The target is a DNA-binding protein from Frankia.

Target sequence: MRGVDTSVLGSGRRRAQFLTDFGRGLAQSRGKDKQALAVLREAERLAPELVRTHPLVRETVAVMLQRARANVGGRDLRGLAYRMGIA

Starting binder, a nanobody numbered sequentially along its chain: EVQLVESGGGLVQAGGSLRLSCAASGFTLSLGITTWYRQAPGKEREWVAAINTNDNTGYADSVKGRFTISRDNSKNTVYLQMNSLKPEDTAVYYCNVLDITGGYRASHYWGQGTQVTVSS

Structure prediction before any mutation:
Amino acid sequence: MRGVDTSVLGSGRRRAQFLTDFGRGLAQSRGKDKQALAVLREAERLAPELVRTHPLVRETVAVMLQRARANVGGRDLRGLAYRMGIA
Amino acid sequence: EVQLVESGGGLVQAGGSLRLSCAASGFTLSLGITTWYRQAPGKEREWVAAINTNDNTGYADSVKGRFTISRDNSKNTVYLQMNSLKPEDTAVYYCNVLDITGGYRASHYWGQGTQVTVSS
Repeated sequence: MRGVDTSVLGSGRRRAQFLTDFGRGLAQSRGKDKQALAVLREAERLAPELVRTHPLVRETVAVMLQRARANVGGRDLRGLAYRMGIA
Repeated sequence: EVQLVESGGGLVQAGGSLRLSCAASGFTLSLGITTWYRQAPGKEREWVAAINTNDNTGYADSVKGRFTISRDNSKNTVYLQMNSLKPEDTAVYYCNVLDITGGYRASHYWGQGTQVTVSS
């Protein structure tokens, strides 16, 4: 039975945490939603299950959805929200 | 055109140190996320360390406390200081930049890699 490489699992979790923390911070800054979405989509690409189920990331995306008035990044943001089960 | 050039790799005995450099042209590194990855033969590419636009850093558990990532904006260069090297650190080390300046889509730029070999 082939075991899972625990160093890769830890590295992957740390990578996702680093990107999601950064993306969440960007989303809290005025005028940074484009950059926040870019970072959060990259985090999701690299660690889809960890990101899609992350409660704080889900909260961040929900807040971004509420303030998306001009549909800036709207398709990409709604797509991420859908994959997370909140839209 | 964006180019990333890694340097500083080589052969070192266990317990030794190396400093890797990733010098960029065509992109200002402080505007993106610079990440070091490594890949040993037959293994998947492993995330090692990253530095974001506000200088916050992150590390894989396997290197935390031994490796330090930093950026010198005047030279447009990111470094990876590697101390207390182990044979398990043997790999090709790649610099990656996530460019978040282009709207909602991020772009990746990759260097060609630099070999690090740690012998016992």

Binding was never measured here: every structure and effect described comes from computational prediction.

## Candidate 1

Q: With the starting nanobody as the template, what do p.Asn52Val in CDR2 and p.Leu98Gly in CDR3 do together?

A: The pair is predicted to diminish binding greatly. In the template, Asn52 rests against the target's Phe18 and Phe22, and Leu98 against its Glu42. The candidate cannot be placed reliably on the target. Glycine removes a packing side chain and valine removes a polar amide, but their effects cannot be separated.

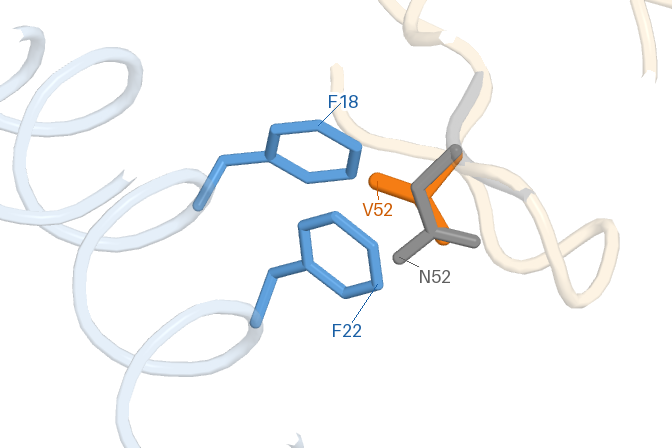
The p.Asn52Val substitution, overlaid on the template's pose near target Phe18 and Phe22, with the old side chain gray, the new one orange and target residues blue. Dashes in these pictures mark polar contacts in a single prediction; the text goes by what most predictions agree on, which may be fewer bonds.

## Candidate 2

Q: How does the binder respond to p.Asn52Asp?

A: Its rank is essentially unchanged. Aspartate adds a negative charge but has nearly the shape of asparagine, and it still lies against the target's Phe18 and Phe22. The template stays.

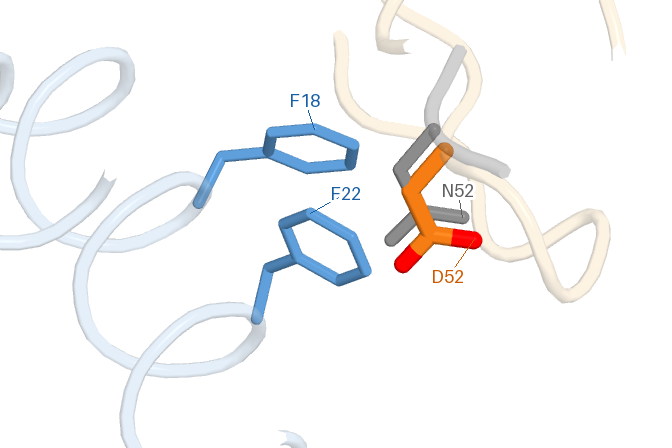
The p.Asn52Asp substitution beside target Phe18 and Phe22.

## Candidate 3

Q: What follows from combining p.Leu98Asn and p.Ala106Pro in CDR3?

A: The candidate ranks far lower. The binder's Leu98 packed against target Glu42, while its Ala106 only grazed target Ala38; now no dependable pose emerges. Asparagine offers less nonpolar surface and proline constrains the loop, so either could be responsible.

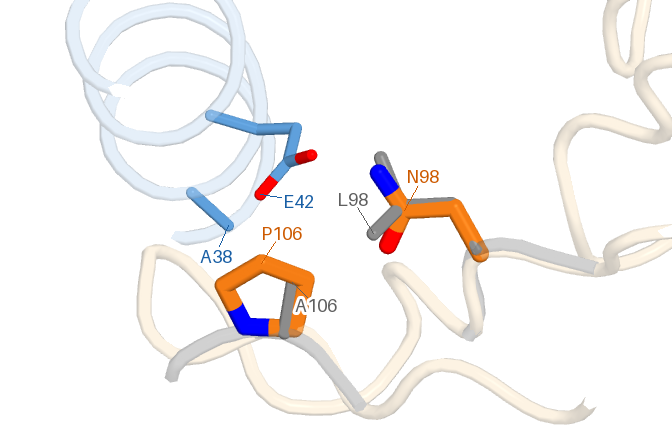
The p.Leu98Asn and p.Ala106Pro substitutions, overlaid on the template's pose near target Ala38 and Glu42.

## Candidate 4

Q: What does adding a methyl group in CDR2, through p.Gly58Ala, do?

A: Predicted affinity decreases. The binder's Gly58 makes only glancing contact with target Phe18, and the alanine version has no trustworthy pose. The contacts leave this loss unexplained.

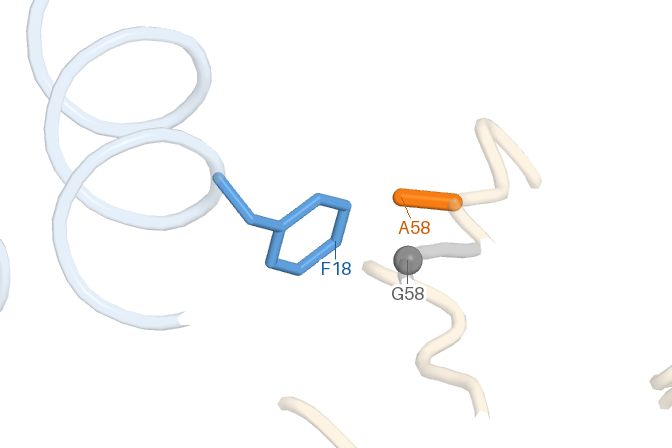
The p.Gly58Ala substitution beside target Phe18.

## Candidate 5

Q: And p.Gly58Trp at the same position?

A: The predicted effect is strongly negative. Tryptophan could in principle stack on target Phe18, which glycine hardly reaches, but the binder's placement becomes uncertain. The bulky indole may simply not fit.

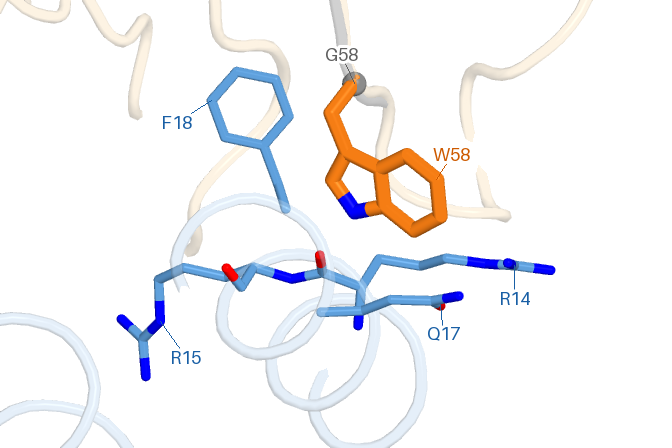
The p.Gly58Trp substitution, overlaid on the template's pose near target Arg14, Arg15, Gln17 and Phe18.

## Candidate 6

Q: How does p.Ile100Leu, a swap of isomers in CDR3, fare?

A: It ranks much worse. The binder's Ile100 nestles among the target's Phe22, Gln35, Ala38 and Val39, whereas leucine yields no convincing complex. Both are hydrophobic but they branch differently, which suggests that this patch is sensitive to shape.

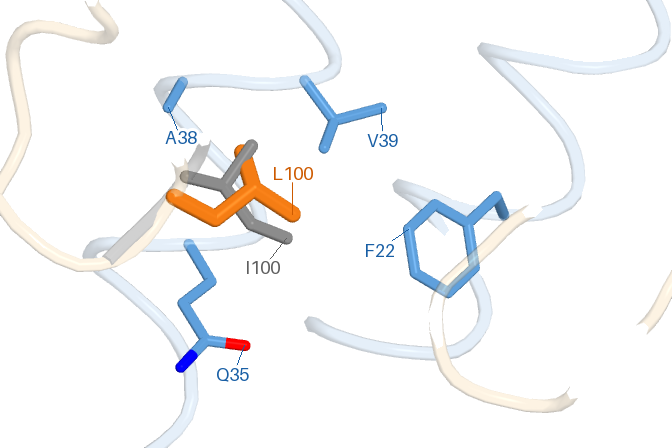
The p.Ile100Leu substitution with target Phe22, Gln35, Ala38 and Val39.

## Candidate 7

Q: What about a ring there, with p.Ile100His?

A: This is predicted to diminish binding, and the pose is unreliable. Flat, polar histidine probably cannot reproduce isoleucine's fit against the largely nonpolar patch around target Phe22 and Val39. The template keeps Ile100.

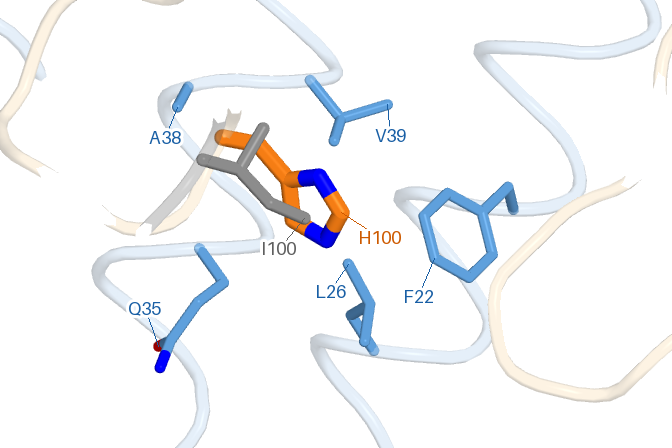
The p.Ile100His substitution with target Phe22, Leu26, Gln35, Ala38 and Val39.

## Candidate 8

Q: What happens when p.Ala50Ser adds a hydroxyl in CDR2?

A: The predicted effect is neutral. Serine, still small, sits against target Phe18 as alanine did. Elsewhere, binder Tyr37 gains packing on target Arg15, while binder Ile100 loses it on target Phe22 and binder His108 on target Glu42. These shifts may offset each other, and Ala50 stays.

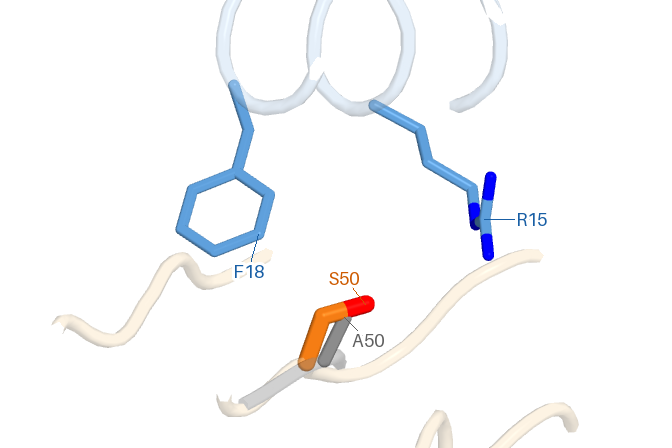
The p.Ala50Ser substitution with target Arg15 and Phe18.

## Candidate 9

Q: What does p.Gly58Ala do when paired with p.His108Asn in CDR3?

A: Together they are predicted to boost binding, and both enter the template. The binder's Ala58 now packs against target Phe18. Its His108 packed on and hydrogen-bonded to target Glu42; Asn108 hydrogen-bonds to both Glu42 and Arg15 of the target. An amide suits this spot because it can donate to a carboxylate while accepting from arginine.

Elsewhere, binder Asn96 gains a hydrogen bond to target Arg15, binder Ile33 reaches target Phe18, and binder Trp47 packs on target Ser11. The salt bridge from binder Asp61 to target Arg14 disappears. Since Ala58 alone ranked lower, Asn108 appears to make the difference, though it is untested alone and the gain may need both.

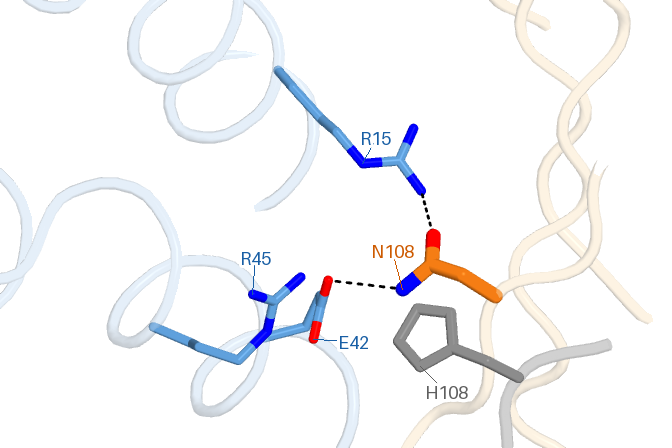
The p.His108Asn substitution with target Arg15, Glu42 and Arg45.

## Candidate 10

Q: On this new template, what is the effect of p.Asn96Pro at the base of CDR3?

A: Predicted affinity decreases sharply. The binder's Asn96 hydrogen-bonded to target Arg15, and with proline no credible pose is found. Proline's side chain cannot make that bond, and its ring may also distort the strand leading into the loop.

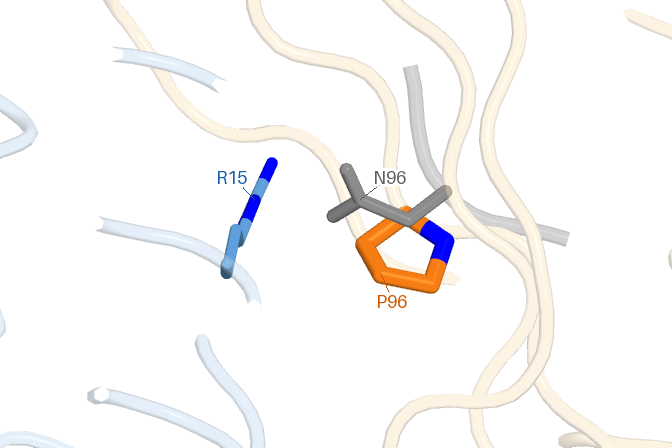
The p.Asn96Pro substitution beside target Arg15.

## Candidate 11

Q: How does p.Asn52Asp fare now that the binder carries Ala58 and Asn108?

A: This time it ranks higher and joins the template. Aspartate touches the same target Phe18 and Phe22 as asparagine, so the contacts do not explain the gain. A substitution that is neutral in one background can evidently matter in another.

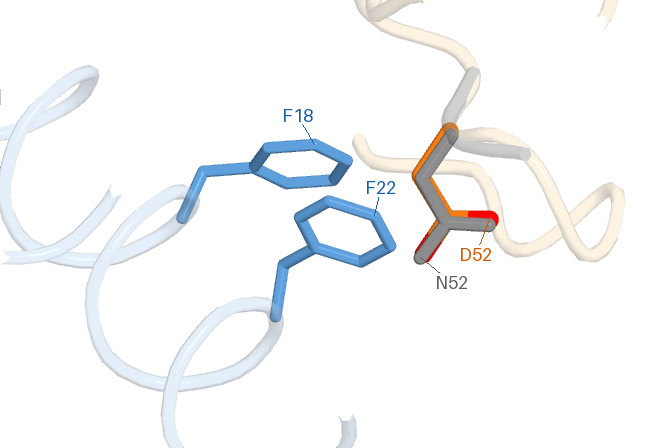
The p.Asn52Asp substitution with target Phe18 and Phe22.

## Candidate 12

Q: What comes of shortening a CDR1 side chain with p.Ile33Val?

A: Predicted affinity increases, and Val33 is carried forward. The binder's Ile33 lay against target Phe18 and Phe22; valine keeps those contacts and also meets target Leu19. The smaller branched side chain may let this hydrophobic helix face settle closer.

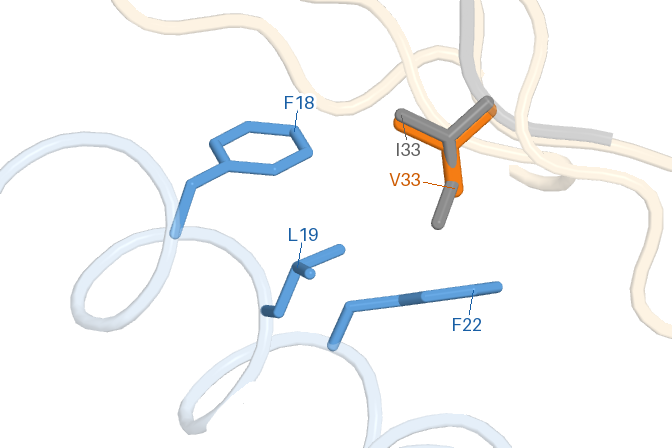
The p.Ile33Val substitution with target Phe18, Leu19 and Phe22.

## Candidate 13

Q: What does a positive charge in CDR3, from p.Leu98Arg, do?

A: The predicted effect is heavily negative. In the current template, Leu98 packs against the target's Leu19 and Glu42. Arginine might pair with that glutamate, yet no well-defined complex results. A long, charged side chain is probably a poor replacement for leucine's compact nonpolar fit.

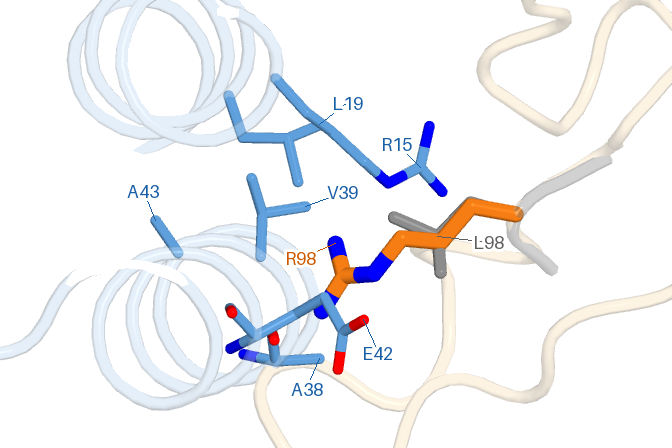
The p.Leu98Arg substitution, overlaid on the template's pose near target Arg15, Leu19, Ala38, Val39, Glu42 and Ala43.

## Candidate 14

Q: How does p.Thr57Tyr in CDR2 compare with the template?

A: It ranks about level. Threonine only brushes target Phe18, and the larger tyrosine does no more, suggesting that this position lies at the rim of the interface. The template retains Thr57.

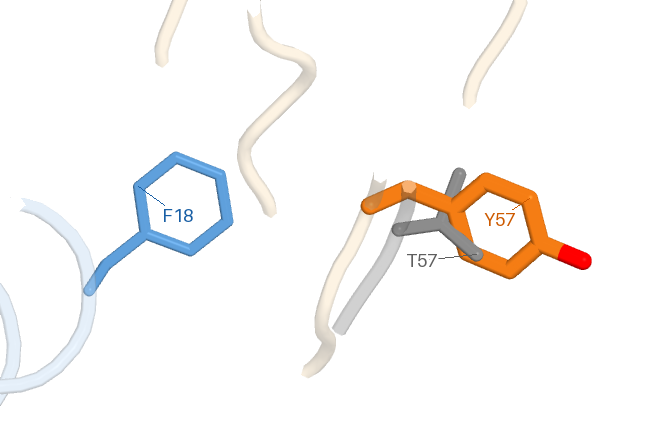
The p.Thr57Tyr substitution near target Phe18.

## Candidate 15

Q: What about p.Leu98Val, which keeps that CDR3 position hydrophobic?

A: The candidate ranks far worse, and its position on the target is unresolved. Valine may be too short to span target Leu19 and Glu42 as leucine does. Every candidate replacing the binder's Leu98 has ranked much lower, although the glycine and asparagine versions carried other substitutions too.

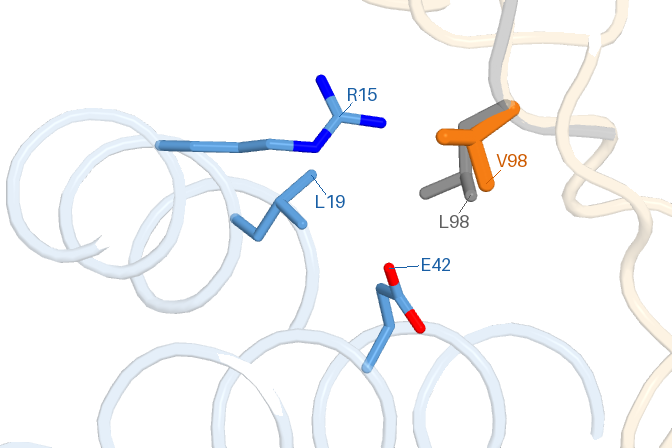
The p.Leu98Val substitution, overlaid on the template's pose near target Arg15, Leu19 and Glu42.

## Candidate 16

Q: What does p.Tyr59Glu in CDR2 change?

A: Predicted affinity holds roughly steady. The binder's Tyr59 shares a backbone hydrogen bond with target Arg14, whereas glutamate barely reaches that arginine and forms no salt bridge despite its opposite charge. This contact seems to matter little, and the template is unchanged.

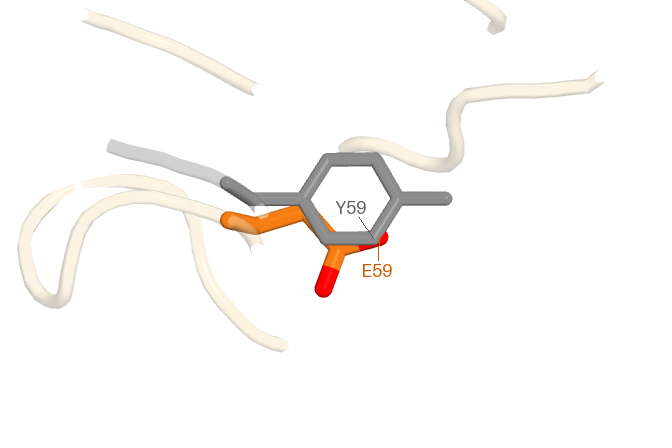
The p.Tyr59Glu substitution, with no target residue close enough to be drawn.

## The resulting design

The best design overall is candidate 12, carrying p.Ile33Val, p.Asn52Asp, p.Gly58Ala and p.His108Asn. It ranks far higher than the starting nanobody, and its interface is predicted with moderate confidence.

Final sequence: EVQLVESGGGLVQAGGSLRLSCAASGFTLSLGVTTWYRQAPGKEREWVAAIDTNDNTAYADSVKGRFTISRDNSKNTVYLQMNSLKPEDTAVYYCNVLDITGGYRASNYWGQGTQVTVSS

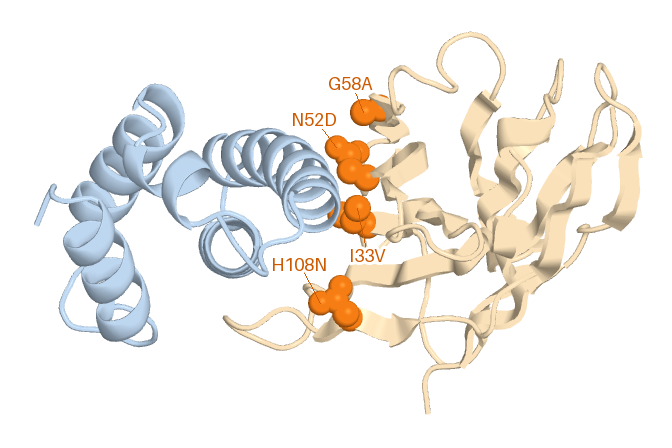
The whole final complex, with the target pale blue, the binder pale orange and side chains that differ from the start shown as orange spheres.

The predictions favor compact side chains against the target's hydrophobic Phe18, Leu19 and Phe22: valine at binder position 33, alanine or serine at 50, and aspartate at 52. Alanine at 58 is favored only in company with Asn108. In CDR3, they favor keeping Leu98 against target Leu19 and Glu42, and Ile100 against target Phe22, Gln35 and Val39.

Around target Arg15, the predictions favor neutral hydrogen-bonding groups. The binder's Thr35, Tyr37, Asn96 and Asn108 all bond to it in the final model, and Asn108 also engages target Glu42. Binder Trp47, packed on target Arg14, Arg15 and Phe18, and binder Tyr104, on target Lys34, Val72 and Gly73, extend the interface but were not varied.

Binder positions 57 and 59 appear tolerant. The predictions argue against tryptophan at 58, proline at 96, and replacing Leu98 or Ile100, even with a close hydrophobic relative.